# Shaping a nanobody against a NIPSNAP domain

The surface this nanobody covers, on a NIPSNAP domain-containing protein from Bacillaceae, has two parts: helices rich in charged side chains, and neighbouring strands bearing polar and aromatic groups. All structures and shifts in binding here come from computation, and none is measured.

Target: MVIYRVKTYKISEKNLELFNEFFIQYLFPNQIKNGSSLIGRWVNSSKNKVTAIWAYENYNHYEEIERKIRQTKMHKEAKKRKKELPKLFISSSQEFWEMTGDYKEKERNSSETVDI

Starting nanobody: QVQLQESGGGLVQPGGSLRLSCAASGFISSADAMRWYRQAPGEEREFVAFIDGSGSYTNYADSVKGRFTISRDNGKNTLYLQMNSLKPEDTAVYFCVADDAFGDESWGQGTQVTVSS

Here is the predicted structure of the unmutated complex.
Amino acid sequence: MVIYRVKTYKISEKNLELFNEFFIQYLFPNQIKNGSSLIGRWVNSSKNKVTAIWAYENYNHYEEIERKIRQTKMHKEAKKRKKELPKLFISSSQEFWEMTGDYKEKERNSSETVDI
Amino acid sequence: QVQLQESGGGLVQPGGSLRLSCAASGFISSADAMRWYRQAPGEEREFVAFIDGSGSYTNYADSVKGRFTISRDNGKNTLYLQMNSLKPEDTAVYFCVADDAFGDESWGQGTQVTVSS
């Protein structure tokens, strides 16, 4: 059963841009290359919380991906870079969720994409 | 940086029980996943149990399912492993492992569990 990993970070607004840059350069590419699927990554209106949601086929798929990532050169580079940066977030949390149903519309011609 | 300190290991007879604890300090451990690993002499480290940040989602290695229970108390920043029905093959050094928000691991020093008659 597909599971969703929900990660939420409490941040100081001054660090949002740096956190986003670190994510794009070091975290996102490594996750994607190793098989993770990002559902989305959002910031709240006050710009003091960031939430990312990832989808996995099951728990073992999640663990396999995390194990592969930890063995990569990019992970080692990210680890080094993190030590050079100020603290990017104040705290974080992680939970694993399941969907309550299928909420997607049936396939149709669509003129709109998600606005940000 | 997360600092991890395990306790509760010892010598126990087959069929006995032990409760391991792991105290976490540094940034909030309630935010990240935690695991127990173990390593027997001459063996590679082996996954034992996983718990998510809230403590509600858990997963176990097949060899310990039904005998071991992982839990956490986020108010005390402490991870636990309740080990019941211990067998000689459970003999190992047990490690507490915490993931930070970037997927980097912090490892404790380990606590010895010996199951012997």

Numbering runs sequentially along each chain, not by an antibody scheme. Every change is made in the binder, starting from the running best.

## CDR1 and CDR2 beside the strands

The first mutant changes A to S at position 33, in CDR1, where alanine only grazes target Q94. The predicted interface is better than the starting one, and S33 is carried forward. Serine brushes target Y62 and Q94. Its small hydroxyl may suit these polar neighbours, but such faint contacts explain little.

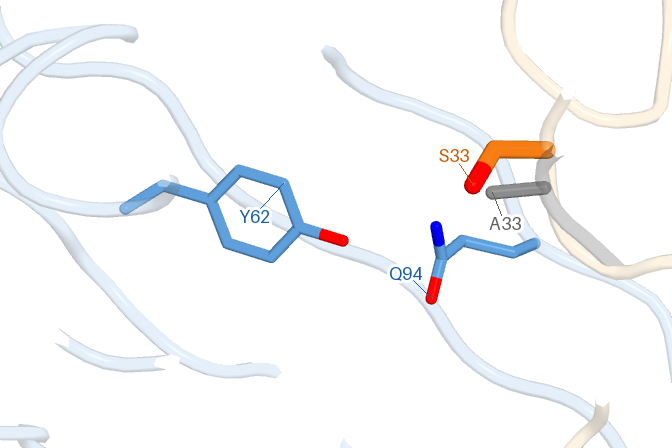
A to S at position 33, with the old side chain gray, the new one orange, and target Y62 and Q94 blue. Each close-up shows one of several predicted models, with close polar atoms joined by dashes; the text follows the consensus of the predictions, so the two can differ.

Next comes F to Y at position 50, in CDR2, where the ring rests against target Y59 and F96. The predicted outcome for binding is a decline, so F50 stays. Tyrosine adds a hydrogen bond to target Q94, but binder D52 and G53 lose theirs to the target backbone. The hydroxyl may displace the loop.

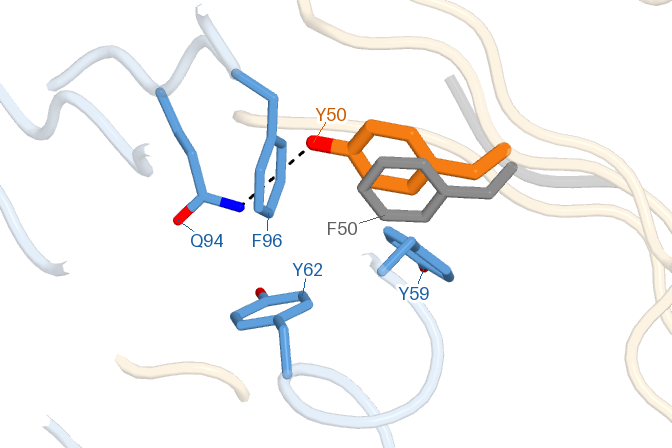
F to Y at position 50, with target Y59, Y62, Q94 and F96.

## CDR3 along the helices

Consider E to W at position 105, in CDR3, where glutamate forms a salt bridge with target R70. Predicted affinity is higher, and this becomes the running best. The binder shifts: tryptophan lies against target E66, R67 and R70, while framework Y37 and F47 reach target E63. Covering these long side chains with a broad ring probably outweighs one exposed ion pair.

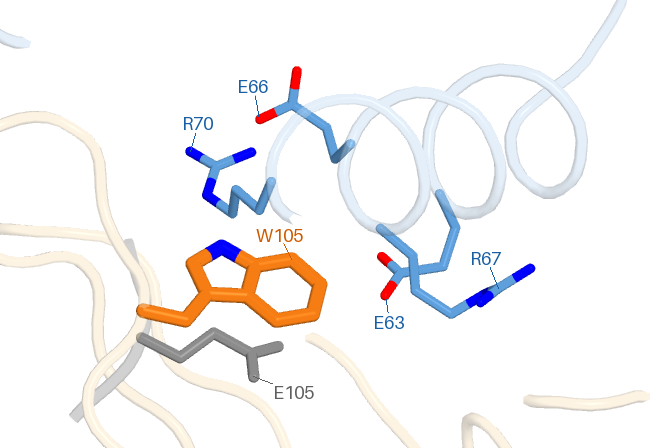
E to W at position 105, with target E63, E66, R67 and R70.

## The loops around the strands

Now take Y to F at position 57, a CDR2 residue touching target Y59 and F96. The modelled interface is about as good as that of the running best, which stands. Phenylalanine keeps both contacts, so the hydroxyl seems dispensable.

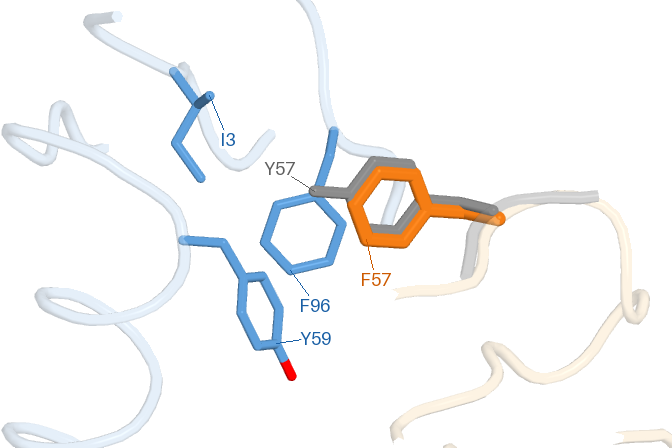
Y to F at position 57, with target I3, Y59 and F96.

One mutant combines A to S at position 31, G to T at position 53 and G to N at position 103. Binder A31 and G53 have no steady contacts, and the G103 backbone hydrogen-bonds to target R70. Binding is predicted to hold level, and none is kept. S31 meets target S92, T53 bonds to the target Q94 backbone, and N103 adds a bond to target K82. Losses elsewhere, including binder Y37 against target E63, may offset these gains.

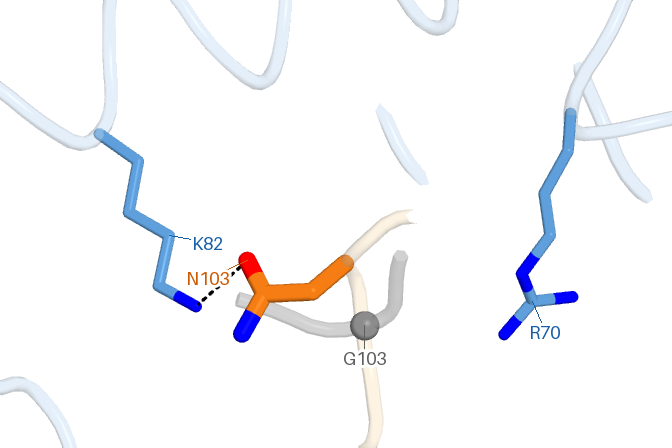
G to N at position 103, with target R70 and K82.

The next change is F to L at position 102, where the CDR3 ring leans on target K82. Computed affinity is similar, so F102 remains. Leucine touches target Y9, K82 and F89, while binder S33 loses a hydrogen bond to target Q94. An aromatic ring appears unnecessary here.

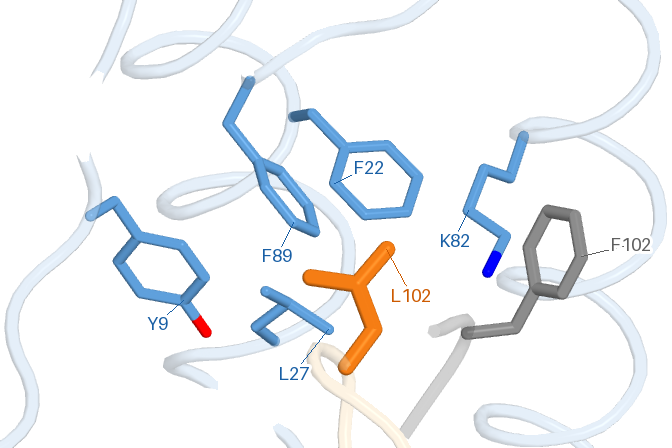
F to L at position 102, with the old binder laid onto the new pose, near target Y9, K82 and F89.

## The charged helical face

F to L at position 102 now joins G to S at position 103 and W to Y at position 105. The old residues contact target K82, the R70 side chain, and the E66, R67 and R70 patch, respectively. The predicted interface is worse, and the mutant is dropped. In a shifted pose, S103 bonds to target E66, and Y105 bonds to target E63 but packs only against R70. Binder Y37 and F47 leave target E63. Reduced helix coverage is a plausible cause, though no single change is isolated.

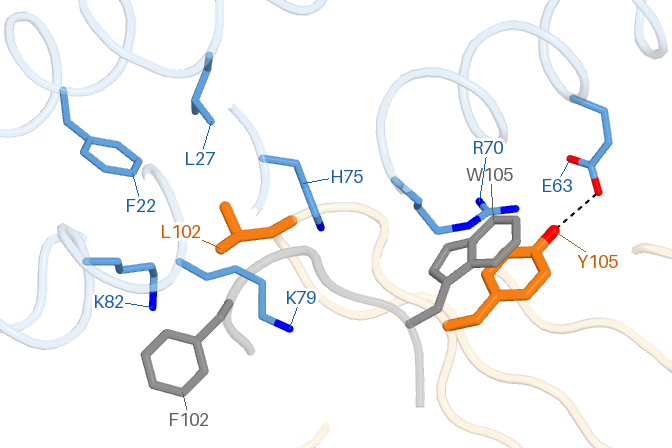
W to Y at position 105 and F to L at position 102, with target E63, R70 and K82.

We turn to R to Y at position 35, in CDR1, where arginine pairs with target E63 and hydrogen-bonds to target Y62. The predicted outcome is a steep decline, so R35 stays. The mutant cannot be placed reliably on the target. Tyrosine lacks arginine's charge and flexible reach, which probably anchor the binder.

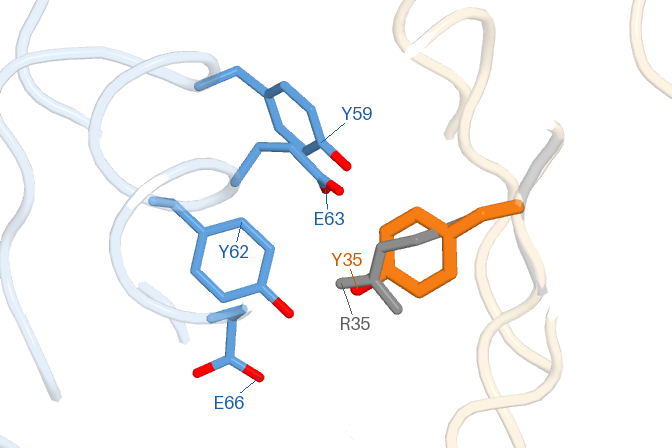
R to Y at position 35, laid onto the earlier pose, with target Y59, Y62, E63 and E66.

## Positions 57 and 102 to 105

This mutant has Y to V at position 57, F to E at position 102 and G to N at position 103. Beforehand, these positions touch target Y59 and F96, K82, and R70, respectively. Predicted affinity is higher, and all three enter the running best. V57 touches only target Y59, E102 gains a salt bridge and a backbone hydrogen bond with target K82, and N103 keeps the target R70 bond while adding one to S92. Polar pairing may help, but this mutant alone cannot divide the credit.

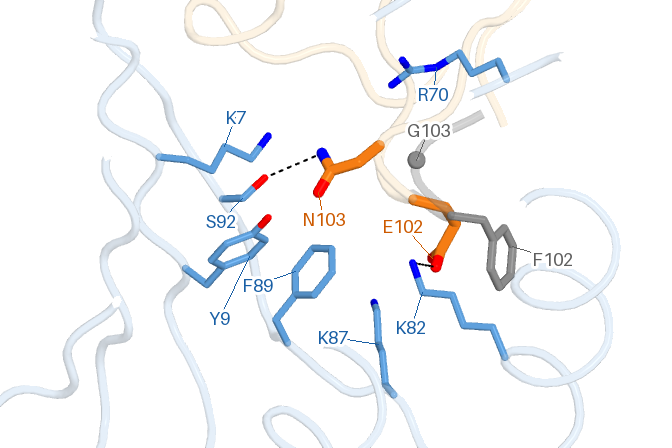
G to N at position 103 and F to E at position 102, with target R70, K82 and S92.

E to F at position 102 reverses one of these changes, replacing the partner of target K82. The modelled interface is worse, so E102 stays. Phenylalanine lies against target K79 and K82 without pairing with either. In this background, a carboxylate evidently suits the lysines better.

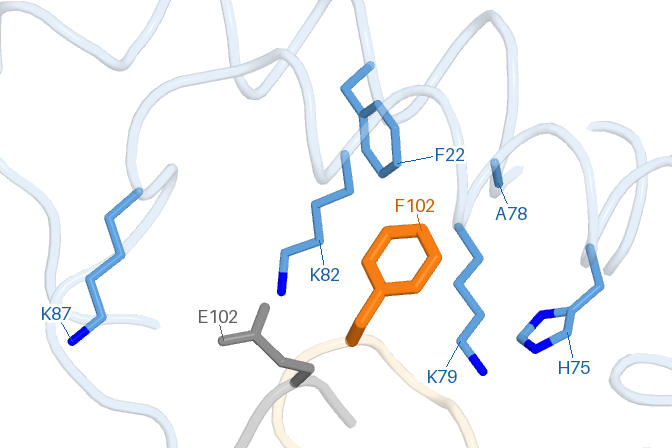
E to F at position 102, with target K79 and K82.

Next are A to L at position 31, N to D at position 103 and W to E at position 105. Alanine touches target S93, asparagine bonds to target R70 and S92, and tryptophan covers the helix. Predicted binding falls sharply, and the running best stands. The pose moves and L31 finds no steady partner, although D103 pairs with target K7 and E105 with target R70. New salt bridges apparently cannot replace the lost packing, consistent with the earlier result at position 105.

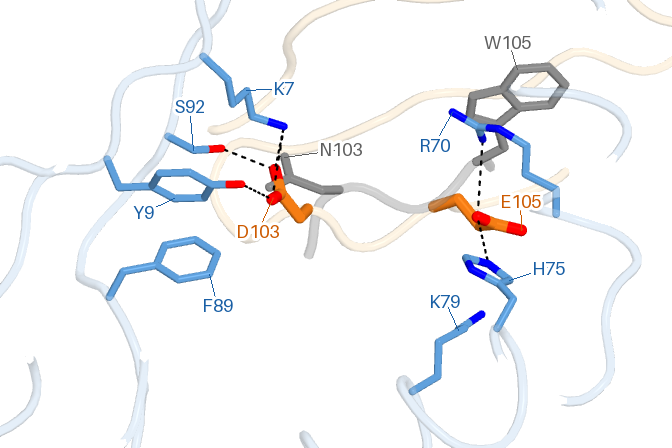
N to D at position 103 and W to E at position 105, with target K7, Y9, R70 and H75.

Now consider V to F at position 57, where valine touches target Y59. Computed affinity is lower, so V57 remains. The ring reaches target F96 too, but binder D52 loses that contact, and binder R35 and N59 lose hydrogen bonds. A bulky residue may crowd its neighbours.

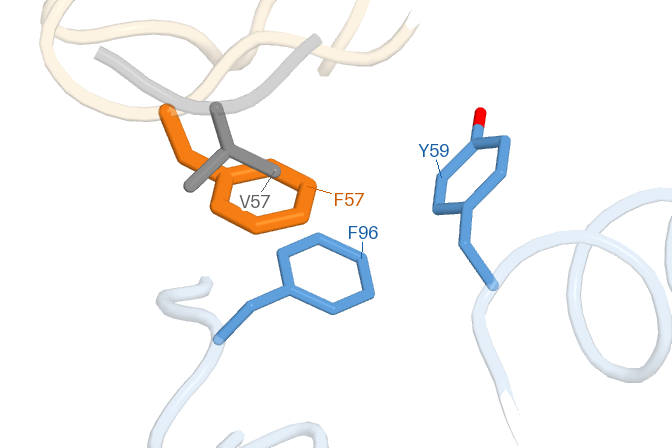
V to F at position 57, with target Y59 and F96.

## CDR1, CDR2 and their neighbours

A to S at position 31 is tried alone, where alanine rests on target S93. The predicted interface is about equal, and A31 stays. Serine adds a hydrogen bond to the target S92 backbone, perhaps merely replacing one to water.

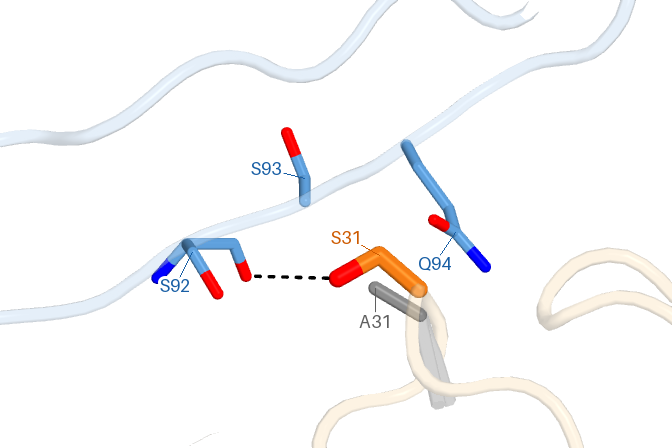
A to S at position 31, with target S92, S93 and Q94.

Another mutant has R to Y at position 35, F to M at position 50 and N to D at position 59. The old residues engage target Y62 and E63, Y62 and F96, and Y59 and N60, respectively. A large decline in binding is predicted, and nothing is kept. No dependable pose emerges. Losing R35 had this effect alone, so we learn little about the other changes.

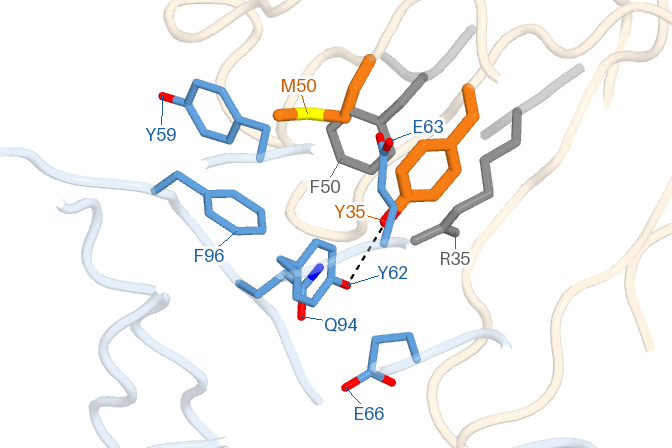
R to Y at position 35 and F to M at position 50, with target Y59, Y62, E63 and F96.

Take S to E at position 33, F to V at position 50 and N to S at position 103. Serine bonds to target Q94, phenylalanine contacts target Y62 and F96, and asparagine bonds to target R70 and S92. Predicted affinity is far lower, and the mutant is discarded. The binder shifts, E33 and S103 only skim the target, and V50 touches just target Y59. Several supports vanish together, so the cause is probably shared.

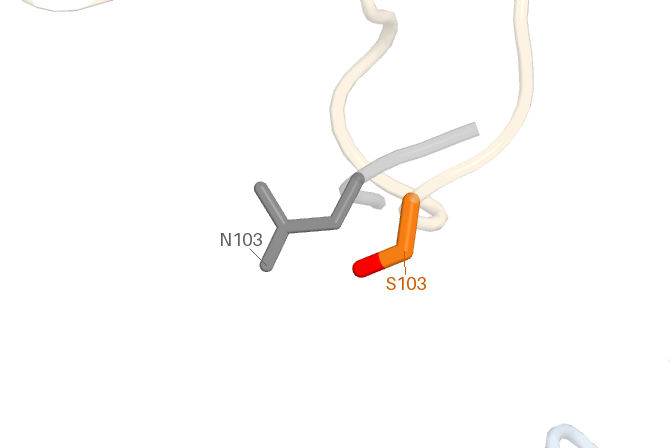
N to S at position 103, with the old binder laid onto the new pose and no target residue close enough to draw.

G to T at position 53 alters a residue with no steady target contact. The modelled interface is about as good as before, and G53 stays. Threonine finds no steady partner either, which likely explains the tie.

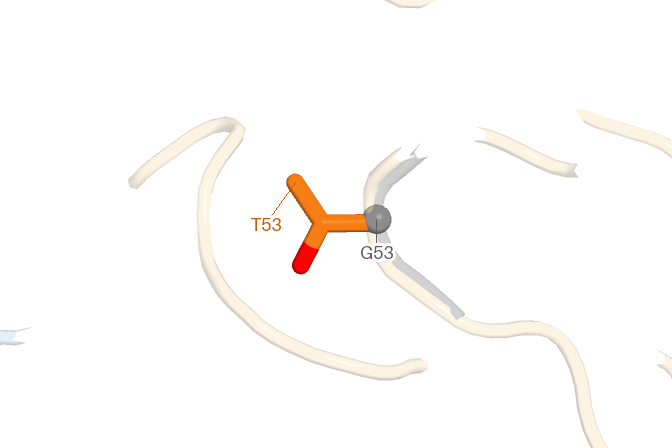
G to T at position 53, with no target residue close enough to draw.

## What the target wants

The overall best carries S33, V57, E102, N103 and W105. Its interface is modelled with confidence and is predicted to be far better than the starting one.

Best design: QVQLQESGGGLVQPGGSLRLSCAASGFISSADSMRWYRQAPGEEREFVAFIDGSGSVTNYADSVKGRFTISRDNGKNTLYLQMNSLKPEDTAVYFCVADDAENDWSWGQGTQVTVSS

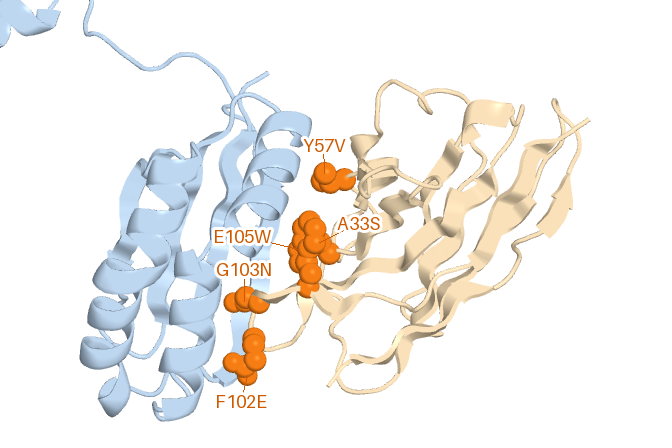
The final complex, with the target pale blue, the binder pale orange, and side chains that differ from the start as orange spheres.

On the helices, the predictions favor arginine at binder position 35 for target E63 and Y62, and tryptophan at 105 across target E66, R67 and R70. They favor an acid at 102 for target K82, alongside binder D104, which pairs with target R70 and K79. Binder N103 links target R70 and S92, though its own contribution is never isolated.

Toward the strands, they favor serine at 33 near target Q94, phenylalanine at 50 against target Y62 and F96, and compact valine at 57 beside target Y59. Positions 31 and 53 tolerate the small polar residues tried. The predictions argue against replacing R35 with tyrosine, adding a hydroxyl to F50, putting rings back at 57 or 102, and trading the packing of W105 for a salt bridge.